Researcher: Let's begin with the surface the binder covers. The target is a phage tail assembly protein from Acetobacteraceae, and the binder is a nanobody. What does that surface look like?

Modeller: It is mostly helical, with a greasy groove on one side, a patch of mixed acidic and basic residues on the other, and a proline-rich loop alongside. A nanobody's three variable loops, CDR1 to CDR3, can spread over all of that.

Researcher: Here are the two starting sequences, each numbered straight along the chain as shown.
Target: MSNVNDDPGIPEEVIEAMRPLRLRFQPIPYNGQSYDSMVLREPTGDELLKAGELKNPFEQTFALIAAVTGLPAIVVRKLPQRVIERVGEYFAPFTPPSPENAGAA
Starting nanobody: EVQLVESGGGLVQPGGSLRLSCAASGGTSSSYYVGWFRQAPGKEREFVAAIRRDEGITAYADSVKGRFTISADNSKNTAYLQMNSLKPEDTAVYYCAKPGLVFHWDWGQGTLVTVSS

Backbone model:
């Protein structure tokens, strides 16, 4: 307990993580199990970096879902489009548009 | 496939008001997150305002705070940007956008707002 960082005179701010979001979907069978929900959470900087290194937009989305939820890759690739769209909305604060993604028109 | 169509742009005098609309069609989900951006001639596209309805959160660029208000009507799948106290520097093509795939957004074709006397 001799850490200078415990000095009560140093201002402190609590930064709360974004709320988790549970999404439910039609069951997807895989490897003897059936998956019908997943929980999204705020991604880490590393998870965002690794997903962003992929070139295909679907692969970027699948990678981030798999990293955040722990779902098997095959299950993630079978998620309904409606679920994928909601995922994009949840992650939007962390994945802002870039000039390449904004379109030239 | 989601299509976004902006409307409500036009010519207005400084100090005037305009209300922009962004109607979405297609797609399979309700629009919980919608943003407005603008691009003035010779400048990069810049953020204006966004609404995240599932959390009741709005955000605004500093240059428009207190003058612009973003809202949405889920029953019409439409977002609005009420622009008051308009200034010449607000002159731009205004685009609405919503998130699609991660790192990618769907964009409208834009509506021109010109503020001049």
């Amino acid at each position: 307990m001799s850490n200078v960082n415990d000095d009560p005179g140093i201002p402190e701010e609590v930064i709360e993580a974004m709320r988790p979001l549970r999404l439910r979907f039609q069951p997807i069978p895989y490897n003897g199990q059936s998956y019908d929900s997943m929980v999204l959470r705020e991604p880490t900087g590393d998870e965002l970096l690794k997903a962003g290194e992929l070139k295909n937009p679907f692969e970027q989305t699948f990678a981030l879902i798999a990293a955040v939820t722990g779902l098997p890759a095959i299950v993630v690739r079978k998620l309904p489009q409606r679920v994928i769209e909601r995922v994009g909305e949840y992650f939007a604060p962390f994945t802002p548009p870039s000039p390449e993604n904004a379109g030239a028109a | 496939e989601v299509q976004l169509v902006e409307s409500g742009g036009g010519l207005v005098q400084p100090g005037g008001s305009l209300r922009l609309s962004c109607a979405a069609s297609g797609g399979t989900s309700s629009s919980y997150y919608v943003g407005w951006f603008r691009q003035a001639p010779g400048k990069e596209r810049e953020f204006v305002a966004a609404i995240r309805r599932d959390e009741g959160i709005t955000a605004y660029a500093d240059s428009v705070k207190g003058r612009f208000t973003i809202s949405a009507d889920n029953s019409k799948n439409t977002a609005y940007l009420q622009m008051n106290s308009l200034k010449p520097e607000d002159t731009a093509v205004y685009y609405c956008a919503k998130p699609g795939l991660v790192f990618h957004w769907d964009w409208g074709q834009g509506t021109l707002v010109t503020v001049s006397s």

Modeller: One caution applies throughout: both the structures and the verdicts on binding are computed, and nobody has measured any of them.

Researcher: In the modelled starting complex, which parts of the nanobody do what?

Modeller: CDR1 and CDR2 sit over the charged patch. The binder's Y32 lies against the target's R86 and E89, and its D54 forms a salt bridge with R86. CDR3 covers the groove: L101 rests on the target's P57, F58 and T61, while F103 reaches A51, G52, Q60 and T95. This design is the first parent.

Researcher: The first round makes three swaps: T to W at position 28, S to L at position 30, and L to W at position 101. In the parent, T28 hydrogen-bonds to the target's E85, S30 grazes E89, and L101 fills the groove at P57, F58 and T61. Does the variant gain or lose affinity?

Modeller: It is predicted to lose affinity, by a large margin, so the parent stays. The model doesn't settle on a placement, so the new contacts can't be read. A likely factor is size, since tryptophan is much bulkier than leucine in a groove that leucine already fills, but the three swaps can't be separated.

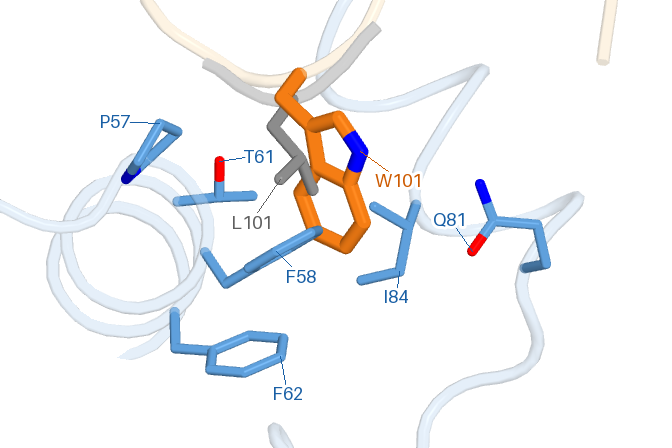
Close-up of L to W at position 101, with the old side chain in gray, the new one in orange and the target's P57, F58, T61, F62, Q81 and I84 in blue. These views use one predicted model apiece and draw its polar contacts as dashes; the text counts only contacts that most of the models share.

Researcher: Next, T to D at position 28 with R to L at position 52. T28 has its bond to the target's E85. R52, in CDR2, lies on Y90 and P93, hydrogen-bonds to the backbone of Y90, and sits near the like-charged R86. Is binding worse or better?

Modeller: Worse, according to the prediction, and the parent stays. No reliable placement emerges here either. Aspartate at position 28 would bring a negative charge towards the target's E85, which probably hurts, and leucine can't replace the arginine's hydrogen bond.

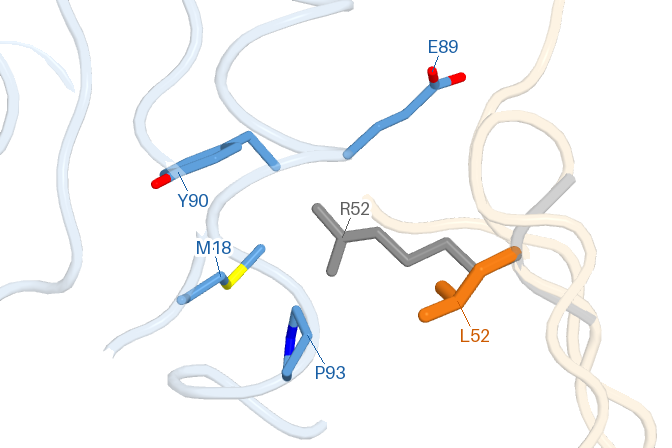
Close-up of R to L at position 52, laid onto the earlier design's pose, with the target's M18, E89, Y90 and P93 drawn.

Researcher: This round combines S to H at position 31, Y to N at position 33, and R to A at position 52. S31 only brushes the target's E89, Y33 covers A92 and P93, and R52 has the contacts just described. What consequence do the swaps have for binding?

Modeller: Binding is expected to become much weaker, and the parent is kept. The variant's pose is too uncertain to interpret. One plausible reason is that asparagine and alanine offer far less surface than tyrosine and arginine against the target's A92 and P93.

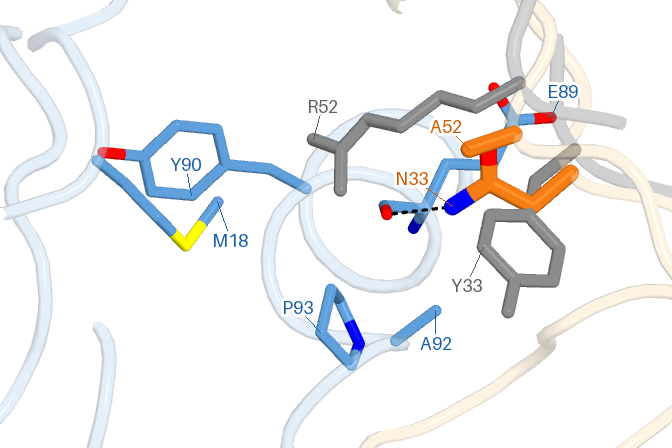
Close-up of R to A at position 52 and Y to N at position 33, with the target's M18, E89, Y90, A92 and P93 drawn.

Researcher: Now G to D at position 56 and F to W at position 103. G56 has no steady partner on the target. F103 sits against A51, G52, Q60 and T95, and its backbone hydrogen-bonds to N101. Does affinity rise or fall?

Modeller: It is predicted to rise by a large margin, and this variant becomes the parent. W103 keeps the old contacts, adds the target's L48 and P96, and gains a backbone-to-backbone hydrogen bond with T95. The larger aromatic surface probably helps. D56 still touches nothing steadily, though its share can't be ruled out.

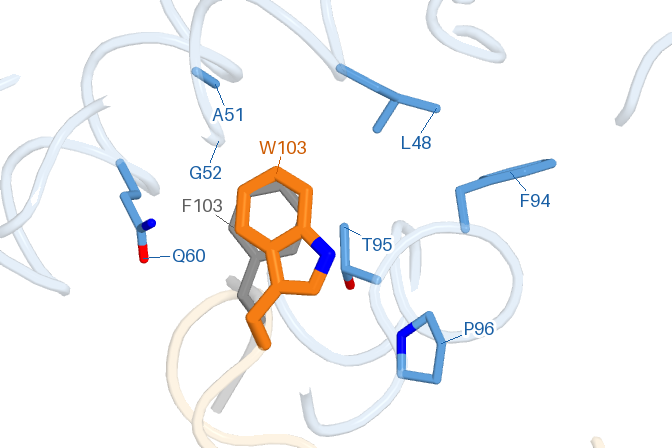
Close-up of F to W at position 103, with the target's L48, A51, G52, Q60, F94, T95 and P96 drawn.

Researcher: From that parent, G to D at position 100 and W to Y at position 105. G100 skims the target's I84, E85 and G88. W105 covers A92, P96 and P97, and its side chain hydrogen-bonds to the backbone of T95. Is binding better or worse?

Modeller: Worse, by the model's estimate, so the parent with W103 and D56 stands. The whole pose shifts. Y105 keeps only P97, D100 makes slight contact with Q81, I84 and E85, and the binder's H104 loses a hydrogen bond to the target's Q60. The lost contacts around CDR3 probably account for the drop, without showing which swap caused it.

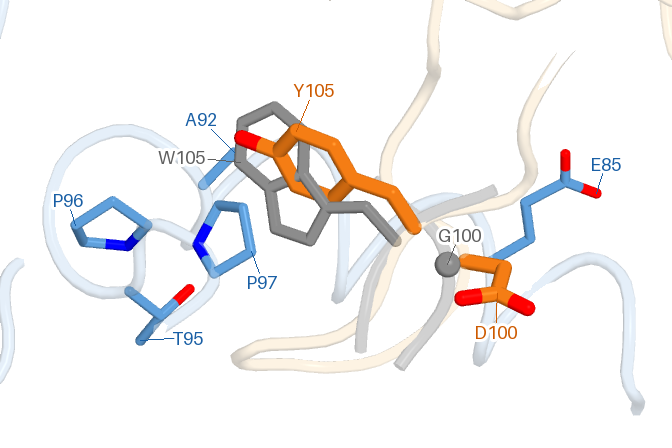
Close-up of W to Y at position 105 and G to D at position 100, with the target's E85, A92, T95, P96 and P97 drawn.

Researcher: Then S to R at position 31 and R to K at position 52. S31 is still just skimming the target's E89, while R52 now leans on M18. What does this pair do to binding?

Modeller: Binding is predicted to weaken, and the parent stays. Neither R31 nor K52 finds a steady partner. The binder's Y32 also loses its backbone hydrogen bond to the target's E89, and D54 loses its salt bridge with R86. Losing that charge pairing is a likely part of the cost.

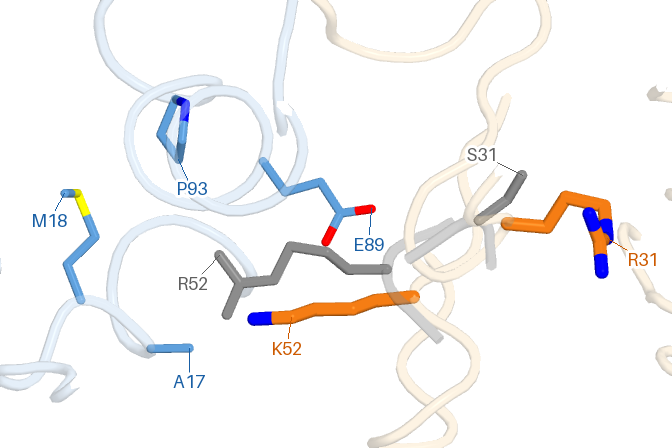
Close-up of R to K at position 52 and S to R at position 31, with the target's A17, M18, E89 and P93 drawn.

Researcher: Three swaps now: R to N at position 52, H to I at position 104, and W to Y at position 105. R52 leans on the target's M18. H104 lies on P57 and N101 and hydrogen-bonds to Q60 and N101. W105 has its proline contacts and its bond to the backbone of T95. Does the variant gain or lose affinity?

Modeller: The prediction is a gain, and the variant becomes the parent. N52 only skims P93, and I104 keeps P57 alone. Y105 holds P96, P97 and the bond to the backbone of T95. W103 loses its backbone bond with T95, but in CDR2 the binder's D54 now meets Y90, and E55 reaches M18 and the backbone of R19. The smaller N52 may give those neighbours room, though the three swaps arrive together.

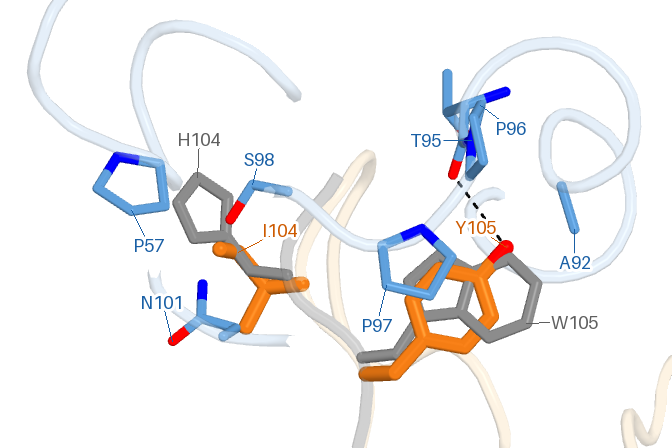
Close-up of W to Y at position 105 and H to I at position 104, with the target's P57, A92, T95, P96, P97, S98 and N101 drawn.

Researcher: Next come S to A at position 31 and Y to R at position 32. S31 has its faint contact with the target's E89. Y32 lies across R86 and E89, with a backbone hydrogen bond to E89. Is binding worse or better?

Modeller: Much worse, on the prediction, and the parent with N52, I104 and Y105 remains. R32 now sits against the target's R86, a like charge, and has lost E89. Repulsion there is a reasonable inference. Contacts also vanish elsewhere: F37 with P97, D54 with Y90, and P99 with G88.

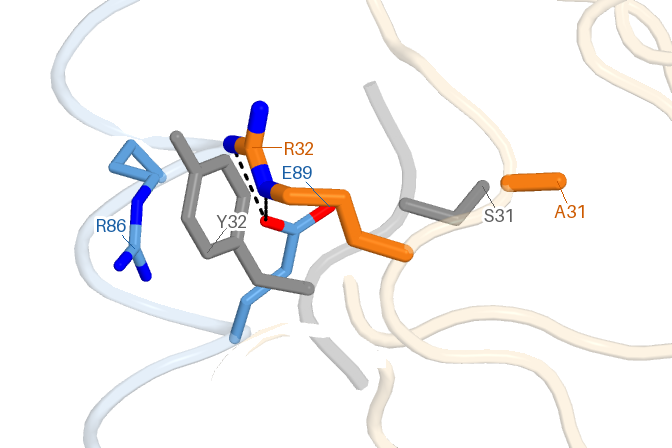
Close-up of Y to R at position 32 and S to A at position 31, with the target's R86 and E89 drawn.

Researcher: What about Y to K at position 32 with Y to S at position 105? Y32 has the same contacts as before, and Y105 covers the target's P96 and P97 while its side chain bonds to the backbone of T95. What is the consequence for binding?

Modeller: Binding is expected to become far weaker, and the parent is unchanged. The model can't place this variant with any certainty. Both swaps remove an aromatic ring from a contact surface, which probably matters, but nothing here tells them apart.

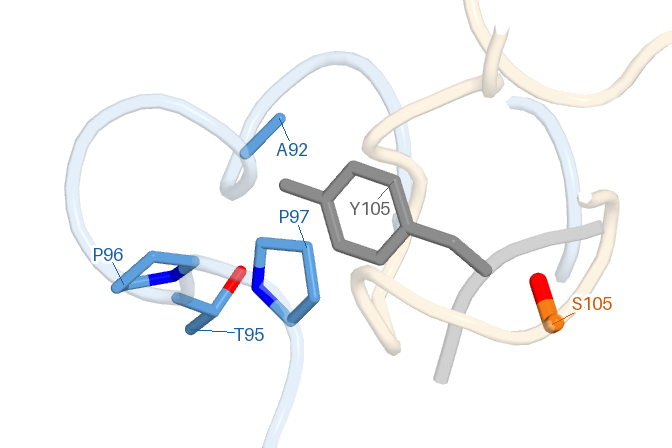
Close-up of Y to S at position 105, laid onto the earlier design's pose, with the target's A92, T95, P96 and P97 drawn.

Researcher: Now G to D at position 100 returns, this time with I to D at position 104. G100 skims the target's I84 and E85, and I104 rests on P57. Does affinity go up or down?

Modeller: Up, by prediction, and this variant becomes the parent. D104 still rests on the target's P57, and W103 regains its backbone-to-backbone bond with T95, which may help. D100 lies close to E85, a like charge that should if anything be unfavorable, so the contacts explain the gain only in part.

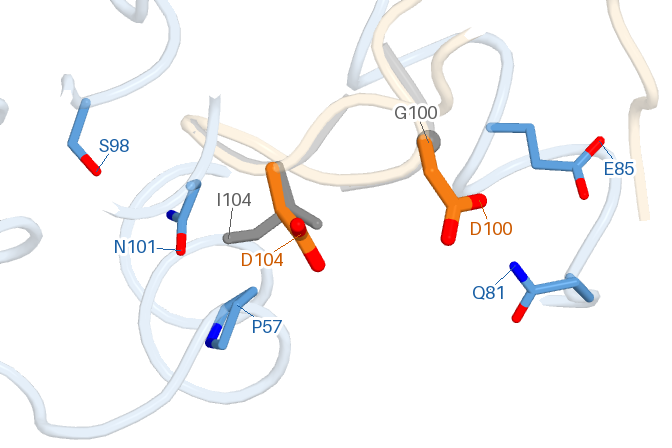
Close-up of G to D at position 100 and I to D at position 104, with the target's P57, Q81, E85, S98 and N101 drawn.

Researcher: From there, E to L at position 55, P to N at position 99, and D to W at position 104. E55 touches the target's M18 and bonds to the backbone of R19. P99 covers G88, E89 and A92, and D104 rests on P57. Better or worse?

Modeller: Far worse, the model suggests, so the parent with D100 and D104 stays. The variant has no dependable pose. Leucine's side chain can't hydrogen-bond as E55 does, which is one probable loss among three changes.

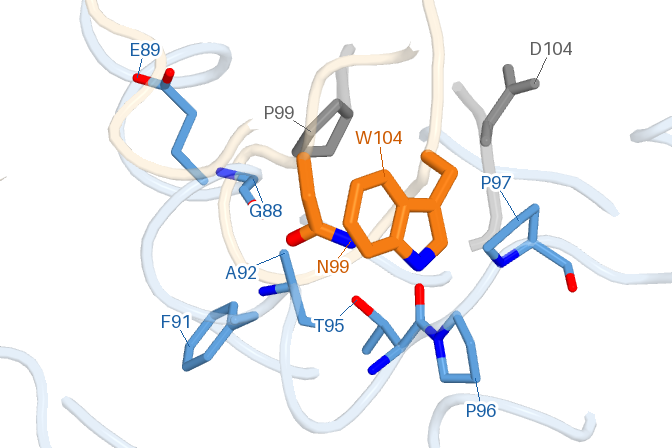
Close-up of P to N at position 99 and D to W at position 104, laid onto the earlier design's pose, with the target's G88, E89, F91, A92, T95, P96 and P97 drawn.

Researcher: Then D to T at position 56 and W to F at position 103. In this parent D56 has a salt bridge with the target's R19. W103 spans L48, A51, G52, Q60, T95 and P96, with its backbone bonded to T95. What happens to binding?

Modeller: It is predicted to weaken greatly, and the parent holds. The new contacts can't be resolved. Threonine has no charge to pair with R19, and phenylalanine is a smaller aromatic than tryptophan, so either swap could contribute.

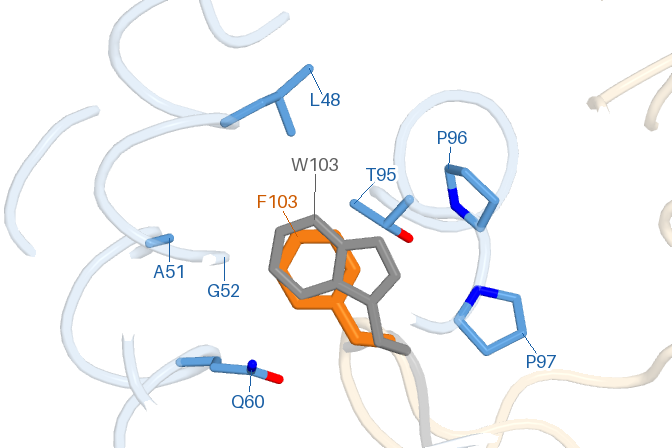
Close-up of W to F at position 103, with the target's L48, A51, G52, Q60, T95, P96 and P97 drawn.

Researcher: Next, Y to D at position 32, D to E at position 56, and L to F at position 101. Y32 sits on the target's R86 and E89, D56 pairs with R19, and L101 is in the groove at P57, F58 and T61. Gain or loss of affinity?

Modeller: A large loss is predicted, and the parent stays. The model is unsure where this variant sits. D32 would put a negative charge near the target's E89, a likely penalty. The swap at position 56 keeps its charge, so it looks the mildest on paper, but this round can't test that.

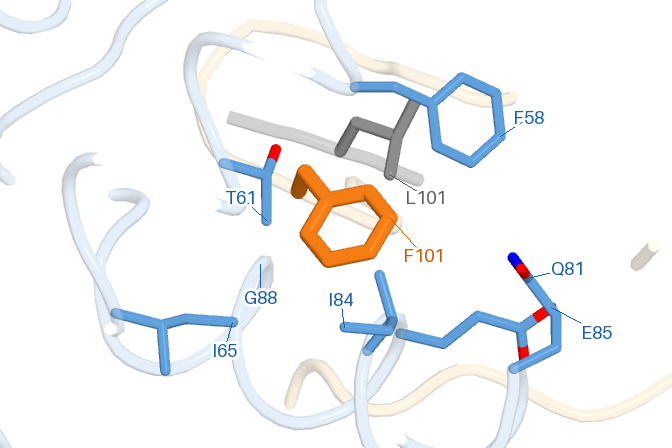
Close-up of L to F at position 101, laid onto the earlier design's pose, with the target's F58, T61, I65, Q81, I84, E85 and G88 drawn.

Researcher: This one pairs G to L at position 27 with D to Y at position 54. G27 only grazes the target's E85. D54 has the salt bridge with R86, contact with Y90, and a backbone hydrogen bond to R19. Is binding worse or better?

Modeller: Much worse, as modelled, with no change of parent. The pose is unresolved. Tyrosine has no negative charge to offer the target's R86, so losing that salt bridge is the likeliest cost.

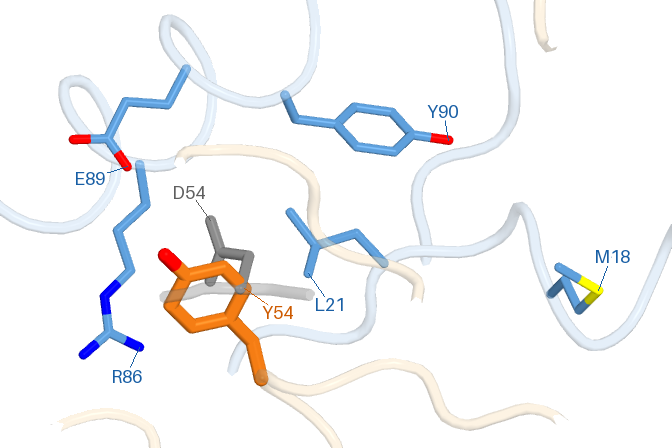
Close-up of D to Y at position 54, with the target's M18, L21, R86, E89 and Y90 drawn.

Researcher: Now Y to Q at position 32, D to P at position 56, and Y to R at position 105. Y32 and D56 have the partners already described. Y105 covers the target's P96 and P97, and its side chain bonds to the backbone of A92 and T95. What consequence follows?

Modeller: Binding is expected to be far weaker, and the parent is retained. No trustworthy placement comes out. Proline can't form the salt bridge with R19, and two aromatic rings are gone as well, so the loss can't be assigned to one position.

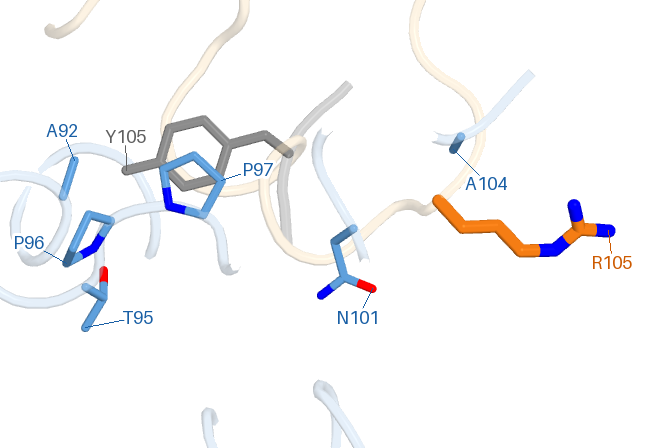
Close-up of Y to R at position 105, laid onto the earlier design's pose, with the target's A92, T95, P96, P97, N101 and A104 drawn.

Researcher: Two CDR3 swaps: V to I at position 102 and Y to L at position 105. V102 nestles among the target's Q60, T61, L64, F91 and T95, with a backbone bond to T61. Y105 is as before. Does the variant gain or lose affinity?

Modeller: It is predicted to lose a great deal, and the parent stays. Its contacts are too uncertain to list. Leucine lacks tyrosine's ring and hydroxyl, so it can't repeat the bonds to the target's backbone. Whether the slightly larger isoleucine also hurts is unclear.

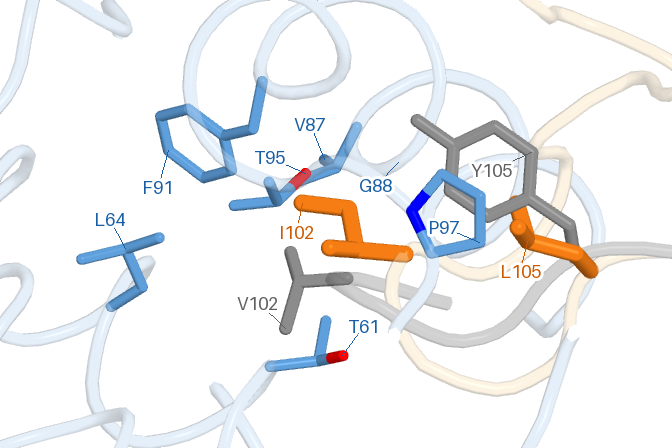
Close-up of V to I at position 102 and Y to L at position 105, laid onto the earlier design's pose, with the target's T61, L64, V87, G88, F91, T95 and P97 drawn.

Researcher: S to L at position 30 comes back, with L to V at position 101. S30 makes slight contact with the target's E89, and L101 sits on P57, F58 and T61. Better or worse?

Modeller: Much worse, by prediction, and the parent remains. The variant can't be placed securely. Valine is smaller than leucine and probably fills less of the groove, though S30L may share the blame.

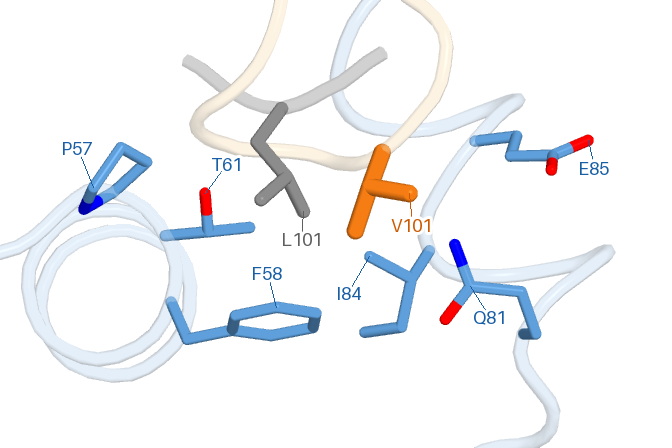
Close-up of L to V at position 101, laid onto the earlier design's pose, with the target's P57, F58, T61, Q81, I84 and E85 drawn.

Researcher: Next, Y to E at position 32 and P to I at position 99. Y32 lies on the target's R86 and E89, and P99 covers G88, E89 and A92. How does binding respond?

Modeller: It is predicted to drop sharply, and the parent is kept. The model offers no firm pose. Glutamate near the target's E89 sets two negative charges close together, a probable reason, while the effect of I99 can't be isolated.

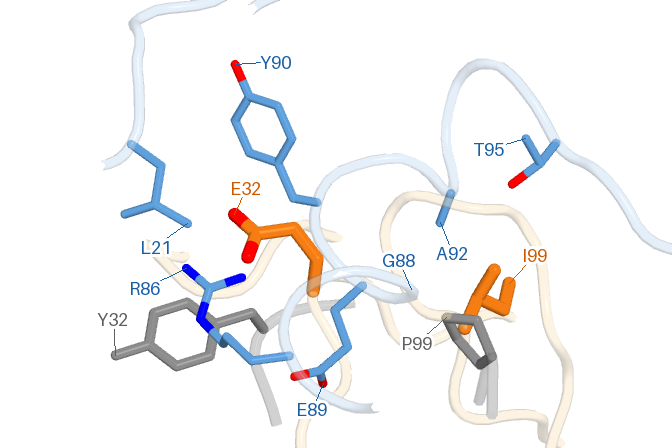
Close-up of P to I at position 99 and Y to E at position 32, laid onto the earlier design's pose, with the target's L21, R86, G88, E89, Y90, A92 and T95 drawn.

Researcher: And Y to D at position 32, D to N at position 54, and D to E at position 100? Y32 and D54 have their usual partners, and D100 sits near the like-charged E85 of the target. Gain or loss?

Modeller: A large predicted loss, and the parent stays. This time the contacts are readable. D32 sits close to the target's E89, N54 barely meets R86, and E100 only skims I84 and E85. The binder's E55 and D56 both let go of R19. Like charges at E89 and a missing salt bridge at R86 fit the result.

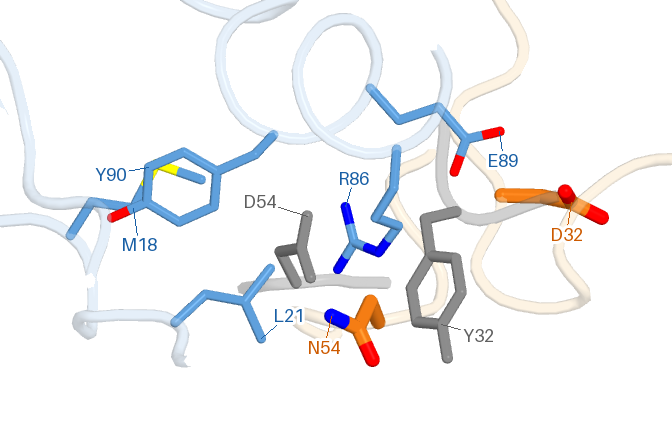
Close-up of D to N at position 54 and Y to D at position 32, with the target's M18, L21, R86, E89 and Y90 drawn.

Researcher: So which design stands at the end?

Modeller: The parent that gained D100 and D104. It differs from the start by N52, D56, D100, W103, D104 and Y105, and is predicted to bind far better than the starting design.
Final nanobody: EVQLVESGGGLVQPGGSLRLSCAASGGTSSSYYVGWFRQAPGKEREFVAAINRDEDITAYADSVKGRFTISADNSKNTAYLQMNSLKPEDTAVYYCAKPDLVWDYDWGQGTLVTVSS

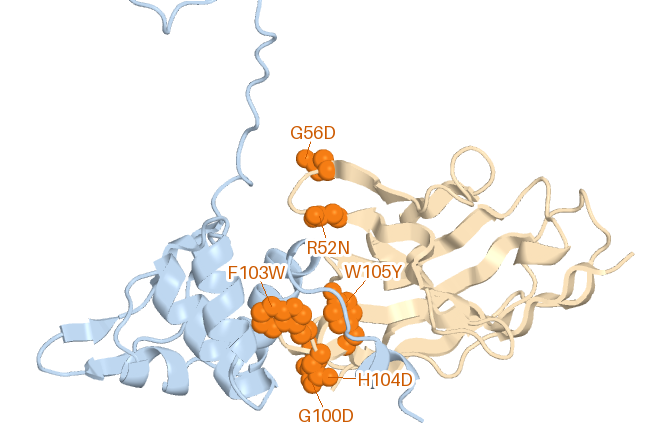
The whole final complex, with the target in pale blue, the binder in pale orange, and the side chains that differ from the start as orange spheres.

Researcher: What does this target want from a binder?

Modeller: The predictions favor a large aromatic at position 103, where tryptophan spans the target's L48 to P96. They favor leucine at 101: tryptophan, phenylalanine and valine all appear in losing sets, which suggests a groove particular about size. V102 and P99 also look best left alone, on thinner evidence.

Researcher: And the charged side?

Modeller: Acids in CDR2 suit the target's basic residues: D54 for R86, D56 for R19, with E55 bonding to the backbone of R19. Even D to E at position 56 sits in a losing set, so charge alone may not be enough. At position 32, keep tyrosine. Arginine, lysine, aspartate, glutamate and glutamine all accompany large predicted losses, and R86 and E89 lie so close together that either charge meets a like one.

Researcher: Where is the evidence mixed?

Modeller: At position 105, tyrosine appears in both a losing and a winning set, while serine, arginine and leucine appear only in losing ones. An aromatic that can bond to the target's backbone seems the safer choice. D100 also went both ways, so its value depends on its surroundings. N52 and D104 came in with other swaps, so their own worth is unproven. What to avoid is clearer: acids beside the target's E89, bases beside R86, and the loss of the aromatic rings that cover its prolines. Since nearly every round mixed swaps, single changes would be the way to test each of these lessons.